A helical minibinder against a Myxococcia PDZ domain-containing protein

The surface covered by the binder was a long, largely hydrophobic stretch of a PDZ domain-containing protein from Myxococcia, formed by helices, strands and the loops between them. The starting minibinder, 64 residues long, laid its second helix along this surface, with its first helix adding contacts alongside.

Target sequence: MLIDNNGVNEYIDNSAAAPPNIGISPVPQPPQAGGGGEGVKQLSENQYVVAKSEINNALTNLSDLVTKARIVPSFKNGVANGFKLFSIVPDSLYAKIGIQNGDVIRRINGYEMNSPDKALEIYQKLRDASRIEIELERRGETLRKSYSIE

Starting binder sequence: QKEAEKILEELVEEAKKIMEKVRAASSDDDDDDDDDISELIEKLYQLVFLIVFIQFLLTLKRKS

Predicted starting complex, target first:
């Protein structure tokens, strides 16, 4: 129960008349942009550079990658439409390369990976690819993230 | 690197085995074990995503 000082009405007045519940939360959510971190530079919203050491580290600790996210089916209108990631560990490689909880991975290098059988077909096509791009859906928006190595 | 490629091949074989089990369970009309099929499908998604991600890392490494 604080009384407004008439000089400046900067006190947070918890008037119950404010209908929106989100107006005064002290933590608005800026950082859904979980890109970059040790070993990964974010050049722009959708462009990343991964250090060789980070890739080598991940490849020598593949069992650790299994623990850094949960992957589940994603469906849209009853049809499988990709791989959804949850429970992403905040400093994991998944987070550093710009993937966030709830993202649905839809394509890699333009190839659809809506289901496991399609994904098994495309991983072979990645072997000789000249570029690496991930297309994902986040909050209804399609994002395309590009990756290179330094 | 050769170790990661060997692991990738092993994971692909495991994923193929799980996929065959899912297909066999789907074609058997008498099978009532829906929980087992759901677990197999979730395991399949996990394995296949890992396969693709390992290949993503290998491909990225080769571009250097």
């Amino acid at each position: 129960m604080l009384i407004d000082n008439n000089g400046v009405n900067e006190y947070i007045d918890n008037s119950a008349a404010a209908p929106p519940n989100i107006g005064i939360s002290p933590v608005p959510q800026p950082p859904q942009a979980g890109g970059g971190g040790e070993g990964v530079k974010q050049l722009s919203e959708n462009q990343y550079v991964v250090a060789k050491s980070e890739i080598n580290n991940a490849l020598t600790n593949l069992s650790d990658l299994v623990t850094k996210a949960r992957i589940v089916p994603s469906f849209k209108n009853g049809v499988a439409n990709g791989f959804k990631l949850f429970s992403i560990v905040p400093d994991s490689l998944y987070a550093k390369i710009g993937i966030q909880n709830g993202d649905v991975i839809r394509r890699i290098n333009g190839y659809e990976m809506n289901s496991p059988d399609k994904a098994l077909e495309i991983y072979q096509k990645l072997r000789d690819a000249s570029r690496i791009e991930i297309e994902l859906e986040r909050r209804g928006e399609t994002l395309r993230k590009s990756y290179s190595i330094e | 690197q050769k170790e990661a490629e060997k692991i990738l091949e092993e994971l692909v074989e495991e994923a193929k085995k799980i996929m065959e089990k899912v297909r066999a369970a789907s074609s058997d009309d008498d099978d009532d074990d829906d929980d087992d099929i759901s677990e197999l499908i979730e395991k399949l998604y996990q394995l296949v995503f890992l396969i693709v991600f390992i290949q993503f890392l290998l491909t990225l490494k080769r571009k250097s």

Every structure and outcome here came from computational prediction, and none from an experiment. Each candidate carried a few replacements in the binder and was compared with the baseline, the best design up to that point.

In the starting binder, Gln46Val + Phe53Tyr reduced predicted binding. Val46 could not make the glutamine's hydrogen bond to the backbone of target Ile71. Tyr53 kept target Leu65 and Tyr94 but lost Leu93 and Ile97, perhaps because its hydroxyl suited that oily pocket poorly.

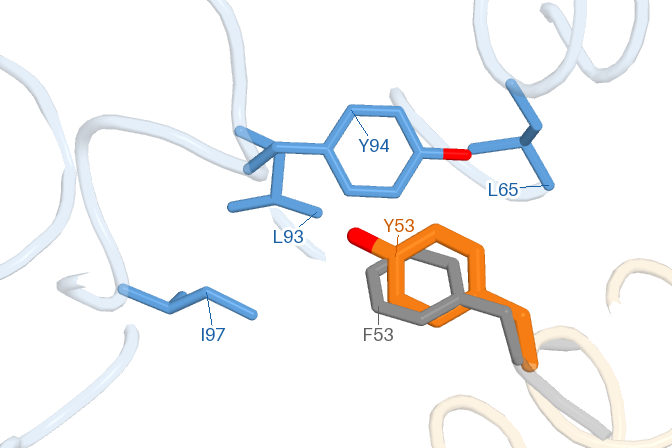
Phe53Tyr near target Leu65, Leu93, Tyr94 and Ile97, with the old side chain gray, the new one orange and target residues blue. The close-ups each come from a single predicted structure, whose polar contacts are dashed; the discussion ignores those that don't recur across predictions.

After Leu44Phe + Leu50Met, the predicted affinity was about the same. Phe44 rested on target Pro116 as the leucine had, while Met50 kept target Val66 and added Leu65. Both positions seemed to accept another hydrophobic side chain.

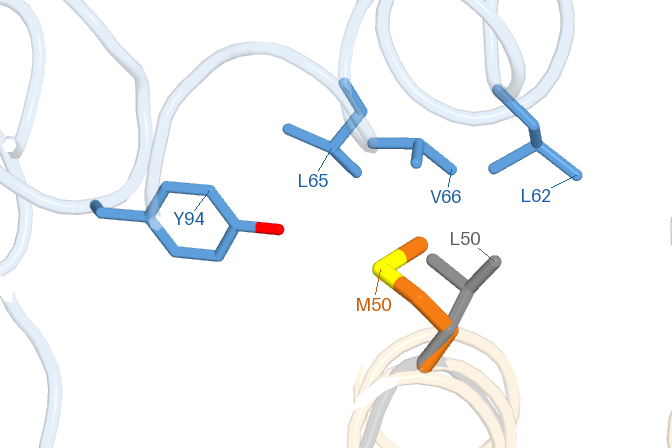
Leu50Met near target Leu62, Leu65, Val66 and Tyr94.

When Val48Phe + Leu57Tyr was introduced, predicted binding declined sharply, and the binder could not be placed with confidence. Val48 had fitted among target Phe83, Pro116, Ala119 and Leu120, and Leu57 against target Ile55 and Leu59. Either new ring may have been too bulky.

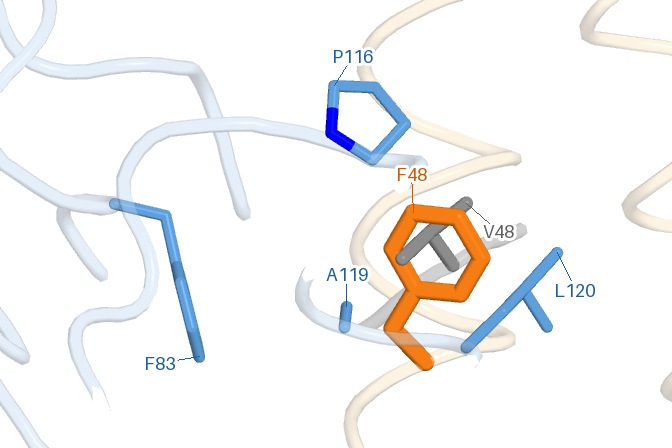
Val48Phe near target Phe83, Pro116, Ala119 and Leu120.

Leu57Lys + Lys61Arg was expected to weaken the complex greatly. Lys57 still lay against target Ile55 and Leu59 and added Ala58, but brought a positive charge to a nonpolar patch. Arg61 kept the hydrogen bond to target Asn56 while losing Ile55, and the binder's Phe56 lost target Ile97 and Ile134. Neither replacement could be blamed alone.

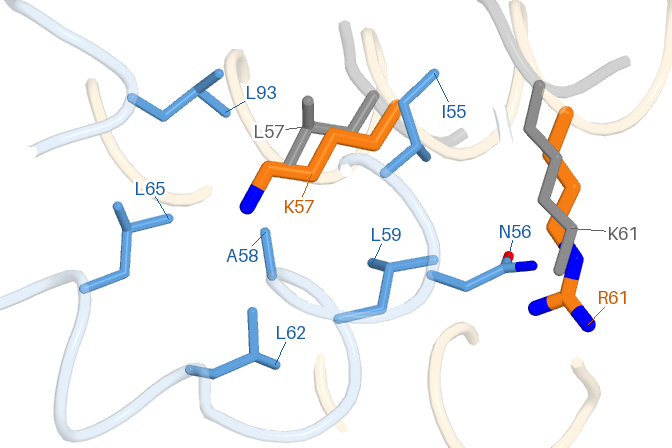
Leu57Lys + Lys61Arg near target Ile55, Asn56, Ala58 and Leu59.

In this binder, Gln55Glu + Leu60Asp lowered modelled binding. Glu55 kept the glutamine's contacts and formed a salt bridge with target Arg127. Asp60 paired with target Lys52 and touched Ile149, but left the leucine's site among Ile55, Ile132, Tyr147 and Ser148. The salt bridges apparently did not repay that lost packing.

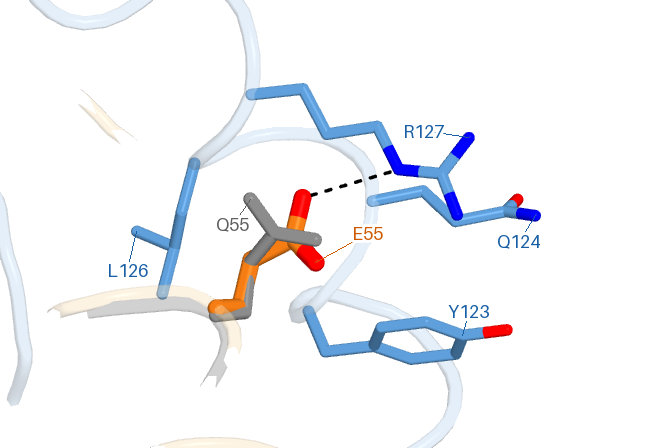
Gln55Glu near target Tyr123, Leu126 and Arg127.

After Ala4Met + Tyr45Asn, the computed affinity was essentially unchanged. Met4 reached target Leu62 as well as Leu59, whereas Asn45 kept target Pro73 and Phe83 but gave up Val72 and Pro116. A gain and a loss may have cancelled.

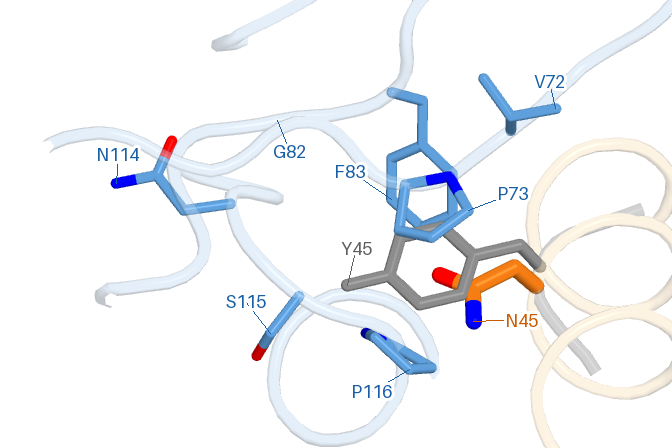
Tyr45Asn near target Val72, Pro73, Phe83 and Pro116.

When Gln46Asn + Leu57Glu went into the baseline, predicted binding held steady. Asn46 preserved the hydrogen bond to the backbone of target Ile71, and Glu57 lay against target Ile55 and Leu59 like the leucine. A charge at position 57 was therefore not enough in itself to explain the earlier drop with lysine.

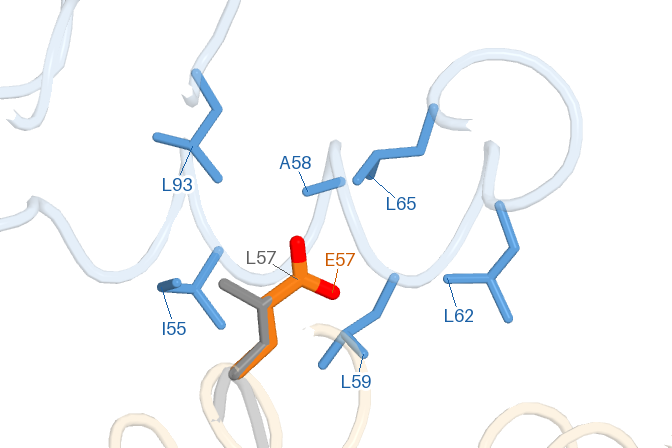
Leu57Glu near target Ile55, Ala58 and Leu59.

Tyr45Lys + Ile51Ala was expected to weaken the complex severely, and no reliable binding arrangement emerged. Tyr45 had covered target Val72, Pro73, Phe83 and Pro116, and Ile51 had met target Leu120 and Tyr123. Since asparagine had been tolerated at 45, the lysine's charge or the alanine's small size seemed a likelier cause than loss of the ring alone.

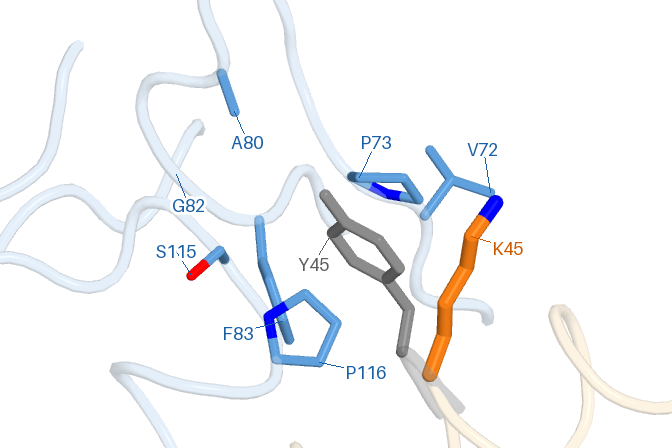
Tyr45Lys near target Val72, Pro73, Phe83 and Pro116.

In this binder, Ile51Val + Lys63Asn boosted predicted binding, and the candidate became the baseline. Val51 kept target Tyr123 but let go of Leu120. Where Lys63 had simply leaned on target Ser130, Asn63 also hydrogen-bonded to the backbone of Ala129 and Ser130. The short amide plausibly anchored the end of the helix, although its effect was not isolated.

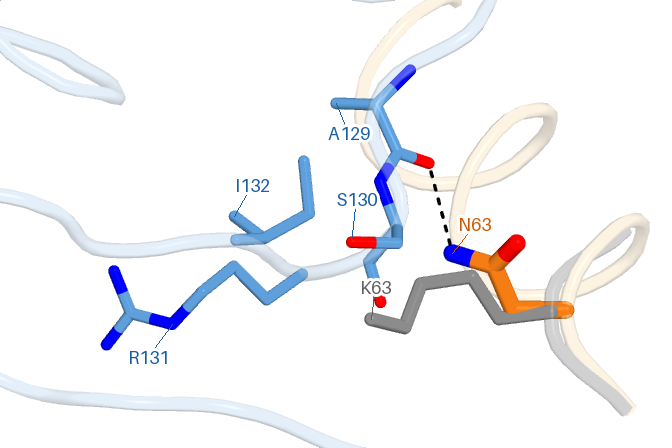
Lys63Asn near target Ala129, Ser130, Arg131 and Ile132.

After Ala15Val + Phe49Ile + Leu50Glu + Leu60Val, the predicted affinity was much lower. Val15 gained a hold on target Leu120, but Ile49 lost target Leu85 and Tyr94, and Val60 traded target Ile132, Tyr147 and Ser148 for Ile149. Glu50 put a charge against target Val66, and the binder's Phe53 and Phe56 also shed contacts. Thinner hydrophobic packing was the probable cost.

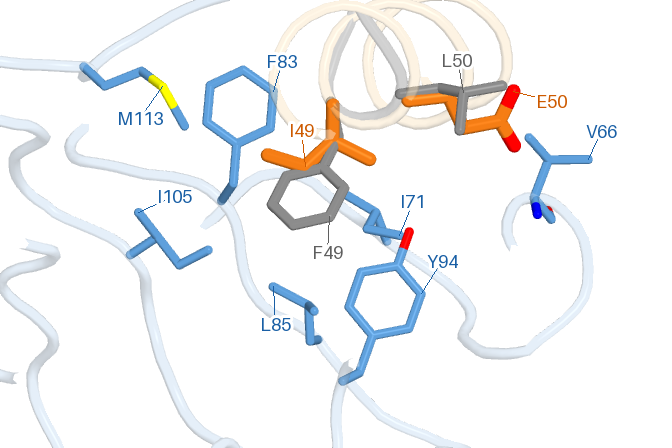
Phe49Ile + Leu50Glu near target Val66, Ile71, Phe83, Leu85 and Tyr94.

When Ala15Val + Ser26Arg was introduced, modelled binding improved, and both replacements were carried forward. Ala15 had only grazed target Leu120, whereas Val15 settled against it, and the binder's Val48 and Val52 gained contact with target Ala119. Position 26 made no lasting contact before or after, so the valine offered the more direct explanation, though an indirect role for the arginine remained possible.

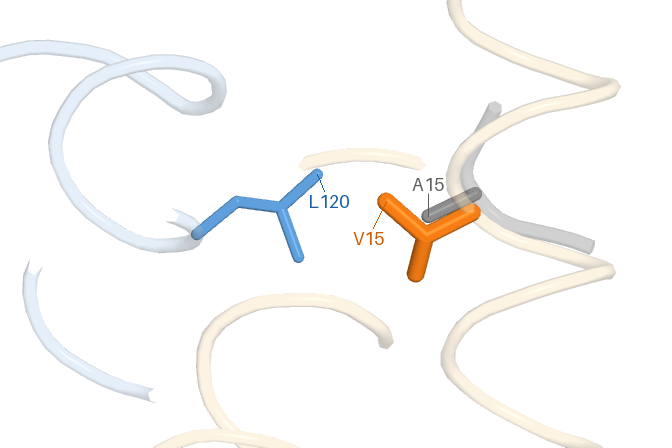
Ala15Val beside target Leu120.

Val15Tyr + Leu60Trp was expected to weaken the complex markedly. Tyr15 kept target Leu120 and hydrogen-bonded to Asp117, while Trp60 retained most of the leucine's partners and reached target Val50 and Ile149. However, the binder's Met19, Leu44 and Phe49 lost target Asp117, Pro116 and Met113, respectively. The large rings may have nudged the binder out of place.

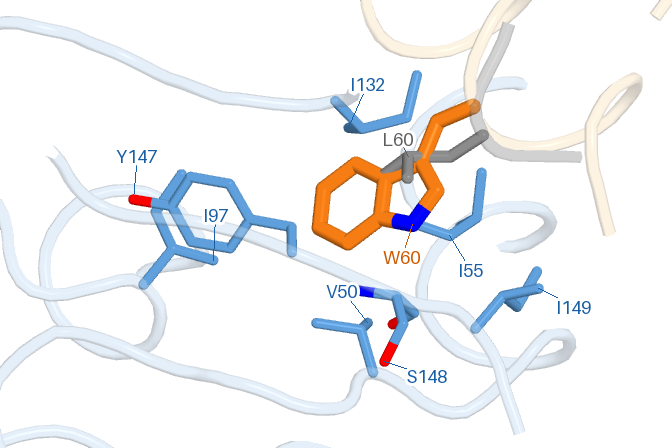
Leu60Trp near target Val50, Ile55, Ile132, Tyr147 and Ile149.

In this binder, Gln1Ser + Gln46His + Phe56Met + Ser64Asn strengthened predicted binding, giving a new baseline. Met56 kept target Ile132 and exchanged Ile97 and Tyr147 for Ile108 and Ile134, suggesting that a flexible chain fitted this pocket well. His46 lay against target Val66 and Ile71 in place of the glutamine's backbone hydrogen bonds. Asn64 added target Lys52 to its contact with Ile149, and position 1 remained without a stable partner. The credit could not be divided.

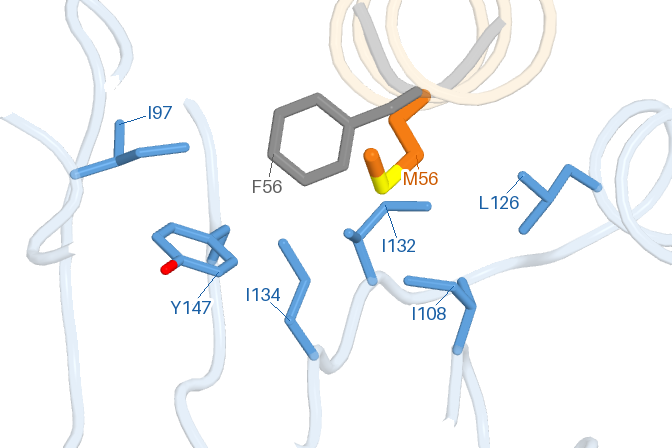
Phe56Met near target Ile97, Ile108, Ile132, Ile134 and Tyr147.

After Leu44Ser + Val48Ala, the computed affinity was much the same, so the baseline stayed. Ser44 still touched target Pro116, and Ala48 kept target Phe83 and Pro116 while losing Ala119 and Leu120. The binder's Val12 and Lys16 picked up that leucine, which may have compensated.

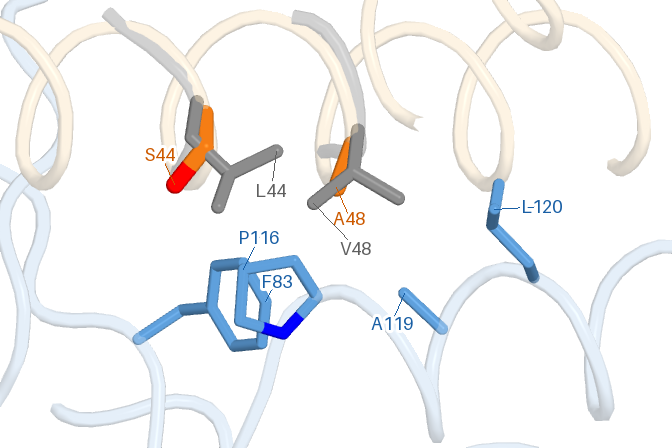
Leu44Ser + Val48Ala near target Phe83, Pro116, Ala119 and Leu120.

When Glu9Arg + Thr59Ser was introduced, predicted binding barely moved. Position 9 had no consistent target contact with either residue. Ser59 lost the threonine's packing on target Ala129 and Ile132, but kept the hydrogen bond to the backbone of Leu126 and added one to that of Arg127. Either small hydroxyl side chain seemed adequate.

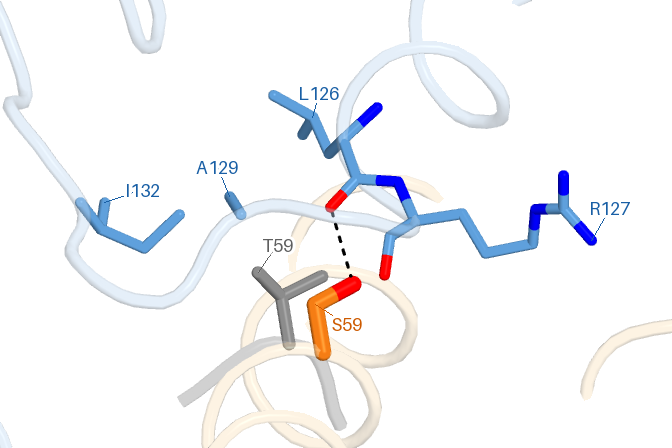
Thr59Ser near target Leu126, Arg127, Ala129 and Ile132.

Tyr45Val + Leu58Met was expected to weaken the complex. Val45 exchanged target Pro116 for Ile71, and Met58 stayed on target Leu59. Asn45 had also lost Pro116 without an overall penalty, so these contacts did not clearly explain the decline.

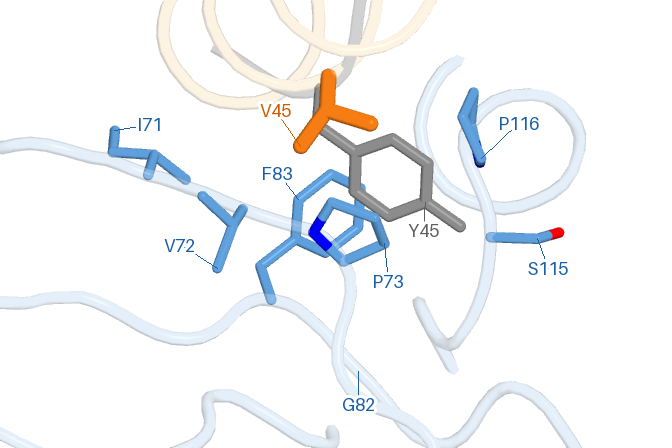
Tyr45Val near target Ile71, Val72, Pro73, Phe83 and Pro116.

In this binder, Val15Leu + Leu50Lys reduced predicted binding. Leu15, though larger than valine, only brushed target Leu120. Lys50 kept target Val66 but lost Leu65, and the binder's nearby Tyr45 and His46 lost target Val72 and Ile71. A poorer fit at 15 and a charge on a nonpolar patch could each have contributed.

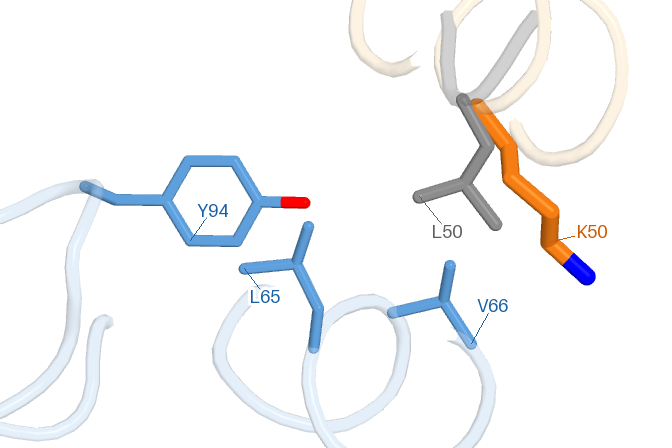
Leu50Lys near target Leu65, Val66 and Tyr94.

The best design overall combined Gln1Ser + Ala15Val + Ser26Arg + Gln46His + Ile51Val + Phe56Met + Lys63Asn + Ser64Asn. It was predicted to bind far better than the starting binder, with a confidently modelled interface.

Final binder sequence: SKEAEKILEELVEEVKKIMEKVRAARSDDDDDDDDDISELIEKLYHLVFLVVFIQMLLTLKRNN

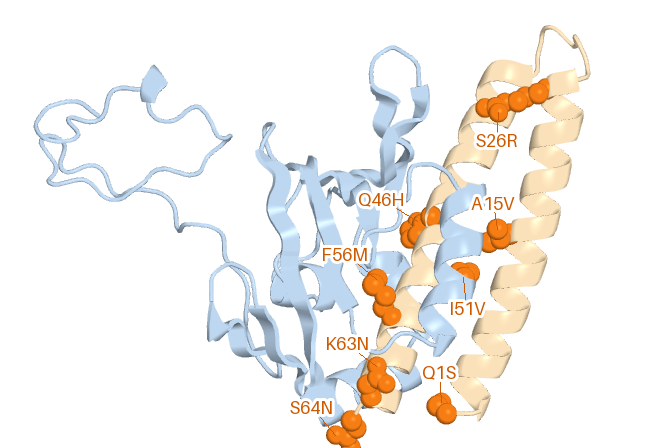
The final complex, with the target pale blue, the binder pale orange and side chains that differ from the start shown as orange spheres.

Taken together, the predictions favored a well-fitted hydrophobic face on the binder's second helix. That meant phenylalanine at 49 against target Ile71, Phe83, Leu85 and Tyr94, phenylalanine at 53 against target Leu65, Leu93, Tyr94 and Ile97, methionine at 56 against target Ile108, Ile132 and Ile134, and leucine at 60 against target Ile55, Ile132 and Tyr147. Near target Leu120 and Tyr123, they favored compact side chains, with valine at binder positions 15, 48 and 51, while position 50 suited leucine or methionine. At the helix end, they favored a small hydroxyl at 59 and asparagine at 63 to bond with the target backbone from Leu126 to Ser130.

The predictions disfavored candidates with aromatic rings at binder positions 15, 48, 57 or 60, charges at 50 or 60, lysine at 45 or 57, or alanine at 51. Because replacements always came in groups, these were warnings about combinations, and no single residue was shown to be responsible.